Reading side-chain swaps in a minibinder against a Bacteroidota ATPase

Target ATPase sequence: MNEALTILDAVPACTVINTRIMHAPKDQVFSAWAEPDLLKKWWGPNGFSNSFHLFDFSEGGRWSFIMHGPDGRNYPNESQFVKINPPELIVLNHLSNPKFQVQASFEELPDDRTRLGFTMIFPTEEECNALRAFVHEKNEENFNRLEAVLSGM

Starting 90-residue minibinder: MTRKERILEFARELLKRNPNSFGYFLDEAVVLMLEIIERSKKTLEDYLKQVDTGTYLTPEEEDVFGSLKIILGKDAAKELIKFIFEELEK

In silico complex, binder last:
């Protein structure tokens, strides 16, 4: 019996939200998250690439990877999936520092479009306030890269 | 090396002590910290107090000094601020 992992409340003081309308069907946008060969192409801000060591896309599954920066530095990352309701919701915990939860939501819109919600929940208001501006800006870059992957599908 | 380059190199060494996933905007935040300190009338002691308490006087200072505190940790962020002040006195 698997214990349920906790989906956090998105309290505004601890939350950074990015939203974008993607010009692709919900199943396709979701697949860009679910398929490691797609995810590695867009995950991260401009100039980053990824090496996945483990990608177990299941509830409780681990995601271990290295982000390779344009600065020549490597950023090891460790995450764990909390909830996966295809094709509508993915929740994961970022386990390496700093700790936070991501909630990705996929809402169907007319004309084969999708409203993608990307919600980051930090453990404290101090962390959220400190990181909000940079994180929000870099998440917008990440969305631009996702759009590029979707357009080439 | 230029002053900016020396400060960036120092900050990158600090990051190695406690790796952090948001280290990817370290360089950008460090450049902004330098720019804030250069135009400010605040003292070294003013900035060290803000980092110690996590209480910042402006939103821009919270974004930059606060983020570097989270990325580097409190002690390393204070070392960086001290280093910047030393470089500006040269």
């Amino acid at each position: 019996m698997n214990e349920a992992l906790t989906i956090l409340d998105a309290v505004p003081a601890c939350t950074v939200i990015n939203t974008r309308i993607m010009h692709a069907p919900k199943d396709q946008v979701f697949s860009a998250w679910a398929e490691p060969d797609l995810l590695k192409k867009w995950w991260g801000p401009n100039g980053f690439s990824n090496s996945f060591h483990l990608f177990d896309f299941s509830e409780g599954g681990r995601w271990s990877f290295i982000m390779h920066g344009p600065d020549g530095r490597n950023y090891p990352n460790e995450s764990q999936f909390v909830k996966i309701n295809p094709p509508e919701l993915i929740v994961l915990n970022h386990l390496s520092n700093p700790k936070f939860q991501v909630q990705a939501s996929f809402e169907e819109l007319p004309d084969d479009r999708t409203r993608l919600g990307f919600t980051m929940i930090f453990p404290t208001e101090e962390e959220c306030n400190a990181l909000r501006a940079f994180v929000h800006e870099k998440n917008e870059e990440n969305f631009n890269r996702l759009e590029a992957v979707l357009s080439g599908m | 090396m230029t002053r900016k380059e020396r400060i960036l190199e120092f900050a990158r060494e600090l990051l190695k002590r406690n790796p952090n996933s948001f280290g990817y905007f370290l360089d950008e935040a460090v450049v902004l910290m330098l720019e804030i300190i250069e135009r400010s009338k605040k003292t070294l002691e003013d900035y060290l107090k803000q980092v110690d308490t996590g209480t910042y006087l402006t939103p821009e200072e919270e974004d930059v000094f606060g983020s570097l505190k989270i990325i580097l940790g409190k002690d390393a962020a204070k070392e960086l601020i001290k280093f910047i002040f030393e470089e500006l006195e040269k």

The site combines a hydrophobic patch (target Pro98, Phe100, Leu131, Phe134 and Val135) with a polar stretch around target Asn77, His94, Ser96 and Asn97. Target Pro45, Phe48 and Tyr75 lie alongside, and Arg73, Glu126, Glu137 and Lys138 supply charges. All structures and binding effects here come from computation, not measurement.

Every swap is in the binder. Each variant is built on and compared with the reference, the best design so far.

1. What is the expected outcome of Phe22→Met/Glu28→Arg/Leu32→Tyr/Ser67→Ala? Binding is likely much impaired. In the loop before helix 2, Met22 keeps part of the ring's pocket but loses target Phe122 and Leu131. Arg28 trades a salt bridge with target Lys138 for one with Glu137. Tyr32 leaves target Phe134, while Ala67 stays against it. Thinner hydrophobic packing may explain the loss.

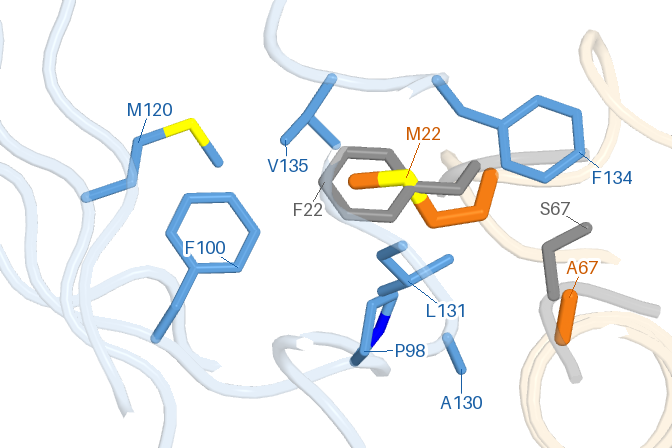
Phe22→Met and Ser67→Ala near target Pro98, Phe100 and Phe134, with old side chains gray, new ones orange and target residues blue. In every panel, a dashed line is a polar contact in that particular model; the discussion ignores those that don't recur across predictions.

2. Does Ser21→Leu/Phe22→Tyr/Glu62→His make the binder stick better? No, predicted binding is far worse, with no reliable placement on the target. Leucine cannot replace Ser21's side-chain hydrogen bonds in the polar stretch, and tyrosine would bring a hydroxyl into a greasy pocket. Either could matter, as could changing Glu62, which lay against target Asn129.

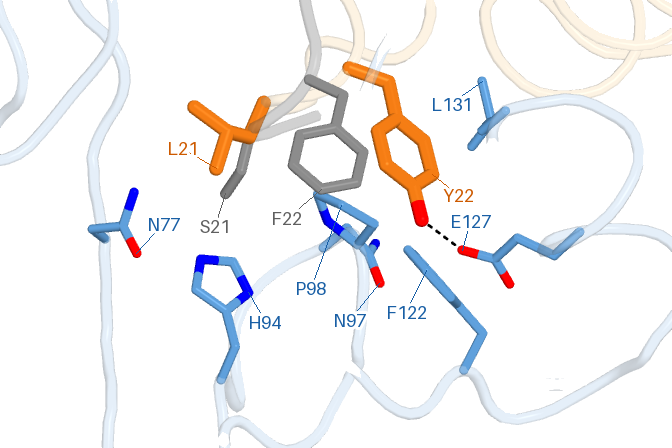
Phe22→Tyr and Ser21→Leu near target Asn77, His94, Asn97 and Pro98.

3. Would dropping Phe22→Leu/Glu28→Met mean missing a better binder? No, expected binding falls sharply, and the docking is uncertain. Leucine is hydrophobic but smaller than phenylalanine and not flat, so it may fit the pocket poorly. Neutral Met28 also cannot form a salt bridge with target Lys138.

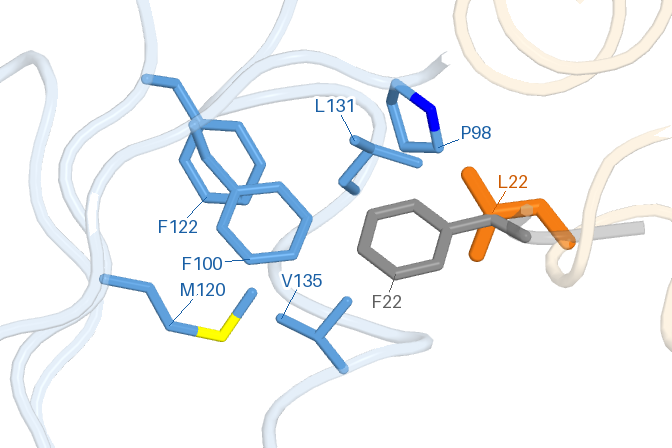
Phe22→Leu near target Pro98, Phe100, Leu131 and Val135.

4. How should Phe22→Ala/Phe25→Met/Gly66→Ser compare with the reference? It is likely far weaker, and no convincing complex emerges. Two rings disappear from the hydrophobic patch, including Phe25 of helix 2, which rested on target Leu131, Phe134 and Lys138. Alanine would leave the pocket at 22 largely empty. Gly66 only grazed target Ala130.

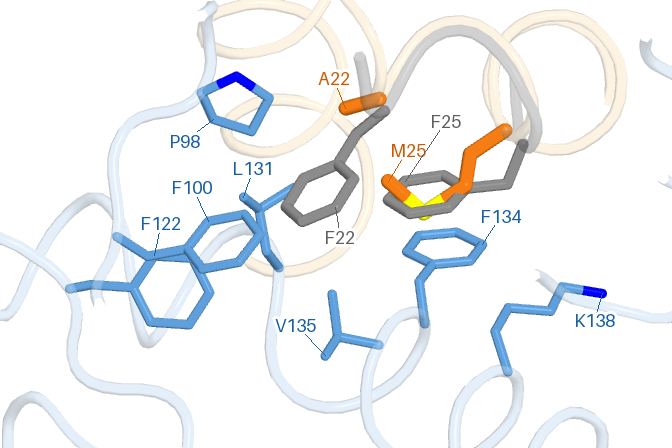
Phe22→Ala and Phe25→Met near target Phe100, Leu131, Phe134 and Lys138.

5. Is binding improved by Phe25→Tyr/Glu28→Asp/Glu62→Leu/Ser67→Arg? No, it is predicted to be worse. Tyr25 loses target Leu131, and the shorter Asp28 reaches neither target Phe134 nor Lys138. In helix 4, Leu62 shifts to target Ala130 and Arg67 adds Leu131, apparently without making up for helix 2's losses.

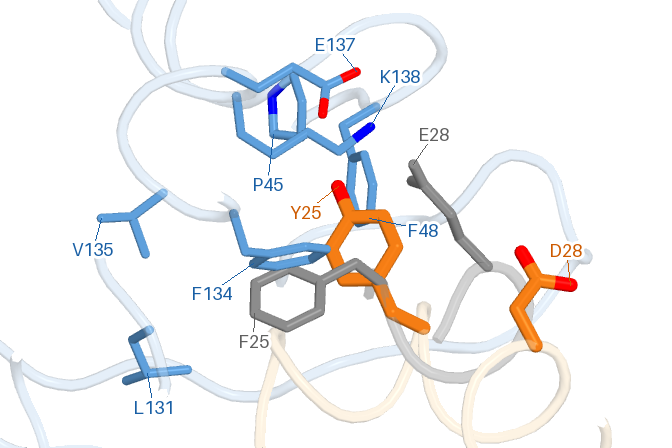
Phe25→Tyr and Glu28→Asp near target Leu131, Phe134 and Lys138.

6. Is Leu26→Gln/Asp27→Trp/Ala29→Met/Val64→Ile worth keeping? No, computed binding drops steeply, with no dependable binding position. Trp27 cannot keep aspartate's salt bridge with target Arg73, and Met29 adds bulk where alanine met target Phe134. Leu26 and Val64 had little or no target contact, so any effect there may come through the fold.

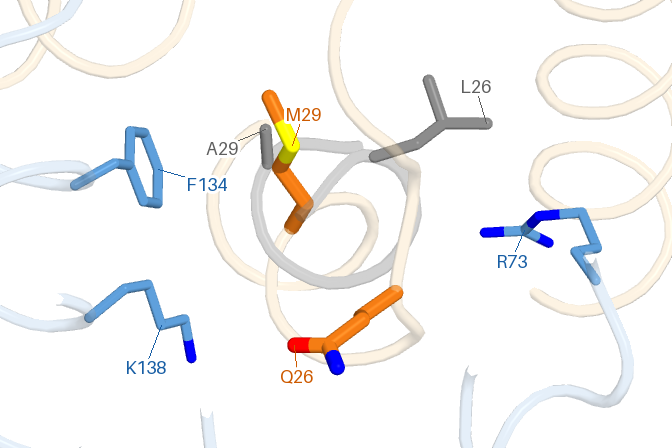
Leu26→Gln and Ala29→Met, laid onto the reference's pose, near target Arg73 and Phe134.

7. What is expected of Arg12→Met/Ala29→Lys/Leu32→Phe/Gly54→Ala? Binding is likely comparable to the reference. In helix 1, Met12 still lies against target Arg73 but without the like charge, and Ala54 meets target Glu126. Lys29 and Phe32 both lose target Phe134. These gains and losses may cancel.

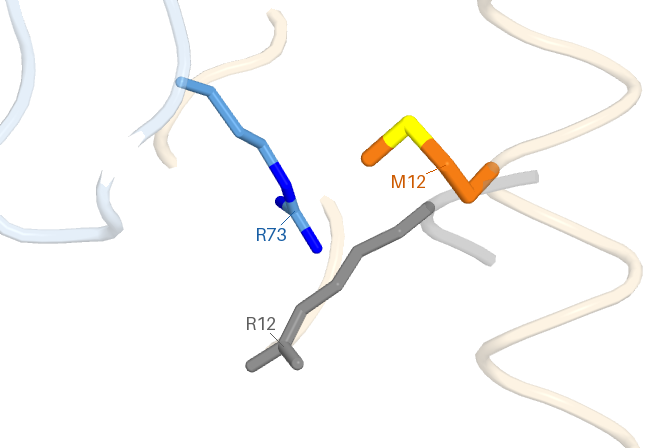
Arg12→Met beside target Arg73.

8. Does Arg12→Gly/Tyr24→Phe/Glu62→Lys tighten binding? Yes, the prediction improves, and this becomes the reference. Gly12 removes a positive charge beside target Arg73. Phe24, in helix 2, keeps target Pro45, Phe48 and Tyr75, a largely nonpolar surface that may suit a ring without a hydroxyl. Lys62 makes no lasting contact. The gain comes despite lost salt bridges to target Lys138 and Glu126, and no single swap can claim it.

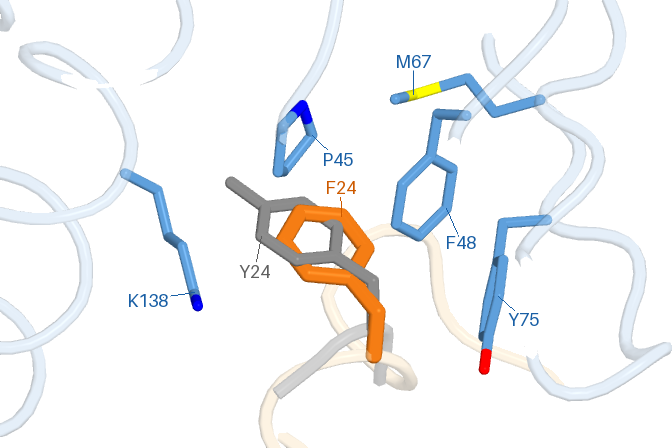
Tyr24→Phe near target Pro45, Phe48 and Tyr75.

9. Would passing over Gly12→His/Pro19→Gly forfeit a better binder? No, modelled binding is much worse. His12 gains a hydrogen bond and packing with target Arg73, but Ser21 loses a hydrogen bond to target Asn97's backbone. Neither residue at 19 holds the target. Replacing rigid proline with flexible glycine may loosen the loop carrying Ser21 and Phe22.

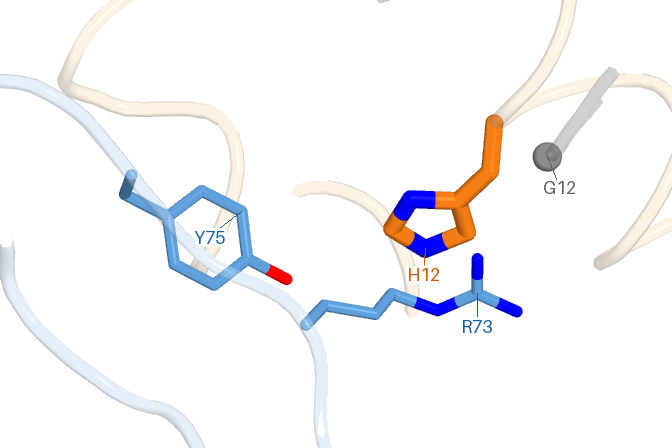
Gly12→His near target Arg73 and Tyr75.

10. Where should Gly12→His/Asn20→Ser/Lys62→Arg/Ile81→Val stand against the reference? It is likely improved, and becomes the new reference. His12 engages target Arg73 as in variant 9, which points to Gly19 as that variant's problem. Ser20 keeps asparagine's hydrogen bond to target Asn97's backbone, and Lys69 regains its salt bridge with target Glu126. Arg62 and Val81 show no stable contact here.

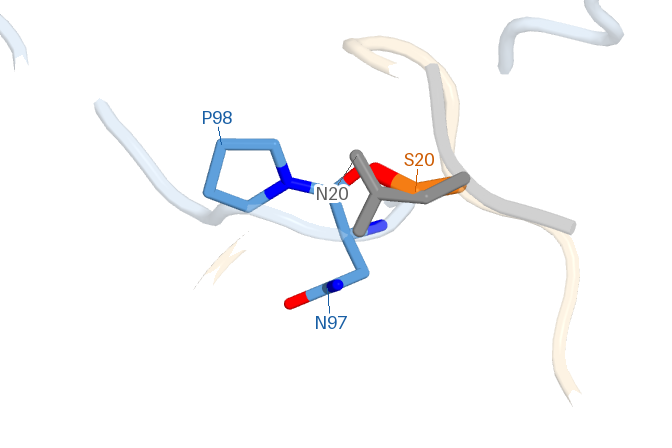
Asn20→Ser beside target Asn97 and Pro98.

11. Does Phe25→Ile/Leu57→Ala help the binder hold on? Yes, predicted binding improves, and both swaps carry forward. The compact, branched Ile25 keeps target Phe134 and Lys138 but gives up Val135, while loop position 57 stays off the interface. Ser21 regains a hydrogen bond to target His94 and Ser20 settles against target Asn97, so the loop may seat better. The contacts do not clearly explain the gain.

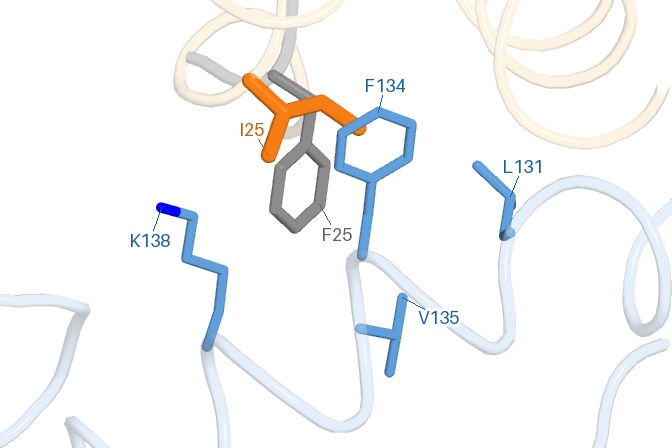
Phe25→Ile near target Phe134, Val135 and Lys138.

12. Should Phe22→Met/Arg62→Leu/Asp63→Tyr stay in the panel? No, expected binding declines steeply. Met22 touches the same pocket residues as the ring, though a flexible chain may fill the space less well. Leu62 lacks the hydrogen bond that Arg62 makes to target Asn129's backbone in this reference. Tyr63 reaches target Ala133, but Ser21 and Ser67 lose hydrogen bonds to target Ser96 and Ala130, respectively.

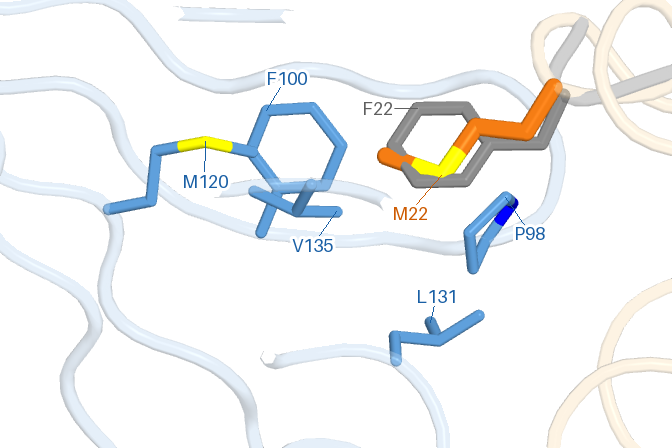
Phe22→Met near target Pro98, Phe100, Leu131 and Val135.

13. What outcome is expected from Phe24→Pro/Ile25→Gly/Asp63→Gln/Lys69→Ala? Binding is likely severely impaired. Pro24 touches target Phe48 and Tyr75 but loses Pro45 and Lys138, and Gly25 scarcely reaches target Phe134. Glu28, Ala29 and Leu32 also leave that ring, suggesting that proline and glycine unsettle helix 2. Ala69 gives up the salt bridge with target Glu126, while Gln63 remains peripheral.

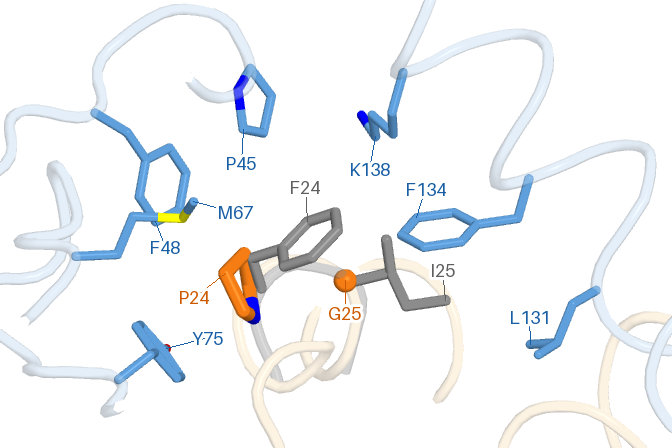
Phe24→Pro and Ile25→Gly near target Pro45, Phe48, Tyr75 and Phe134.

14. Does Phe22→Arg/Phe24→Leu/Arg62→Tyr/Ile71→Thr strengthen binding? No, it is predicted to be far weaker, with no trustworthy bound arrangement. Arg22 would bury a charge in the hydrophobic pocket, and Leu24 removes the ring against target Pro45 and Phe48. Also changed are Arg62 and Ile71, which hydrogen-bonded to target Asn129 and Asn97, the latter through the binder's backbone.

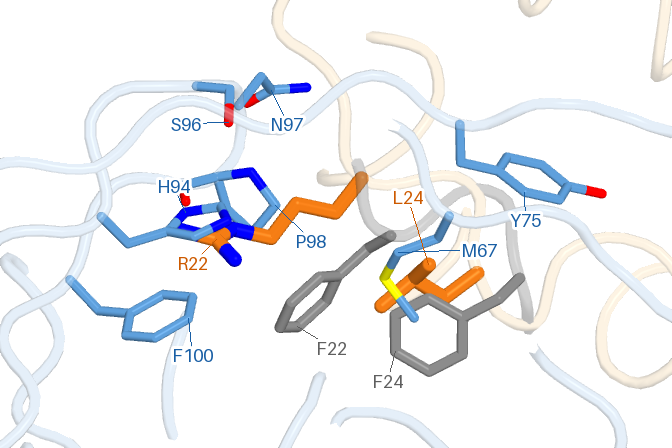
Phe22→Arg and Phe24→Leu, laid onto the reference's pose, near target Tyr75, Pro98 and Phe100.

15. Would dropping Asp63→Thr/Asp75→Glu/Lys82→Arg mean missing a better binder? No, computed binding is about the same, so the reference stands. Thr63 adds contact with target Phe134 to no evident benefit. The two helix 5 swaps preserve charge and lie off the interface.

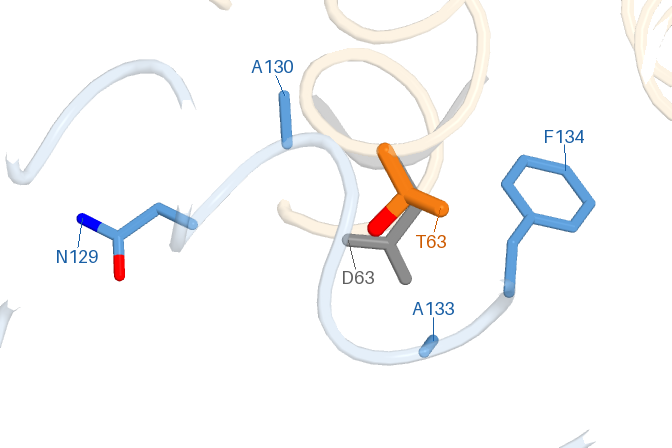
Asp63→Thr near target Asn129, Ala130, Ala133 and Phe134.

The best design is variant 11, predicted to bind far better than the start through a confidently modelled interface. It carries Arg12→His/Asn20→Ser/Tyr24→Phe/Phe25→Ile/Leu57→Ala/Glu62→Arg/Ile81→Val.

Final sequence: MTRKERILEFAHELLKRNPSSFGFILDEAVVLMLEIIERSKKTLEDYLKQVDTGTYATPEERDVFGSLKIILGKDAAKELVKFIFEELEK

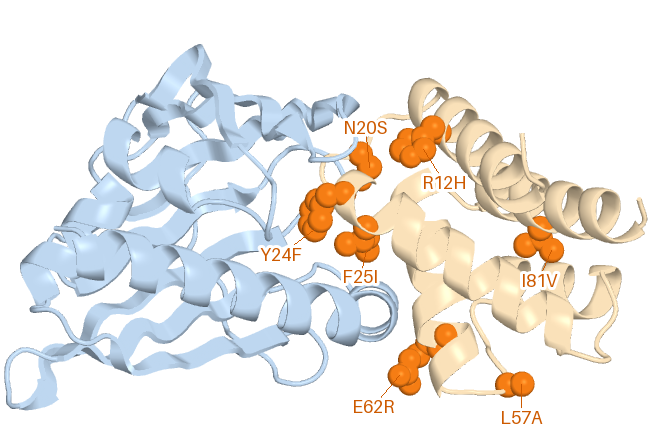
The final complex, with the target pale blue, the binder pale orange and side chains that differ from the start as orange spheres.

The predictions favor a binder with Phe22 in the pocket formed by target Pro98, Phe100, Leu131 and Val135. Every variant replacing it fares far worse, although none changes it alone. Before it, they favor Pro19 and small hydrogen-bonding residues at 20 and 21, facing target His94, Ser96 and Asn97. Helix 2 is best served by hydrophobic side chains, with Phe24 on target Pro45 and Phe48, and Ile25 on target Phe134.

Around the edge, the favored design pairs His12 with target Arg73, Glu28 with target Lys138, Arg62 with target Asn129 and Lys69 with target Glu126, though these contacts appear more negotiable. The predictions argue against charge or a smaller side chain at 22, glycine at 19, proline and glycine together at 24 and 25, and, more tentatively, a positive charge beside target Arg73.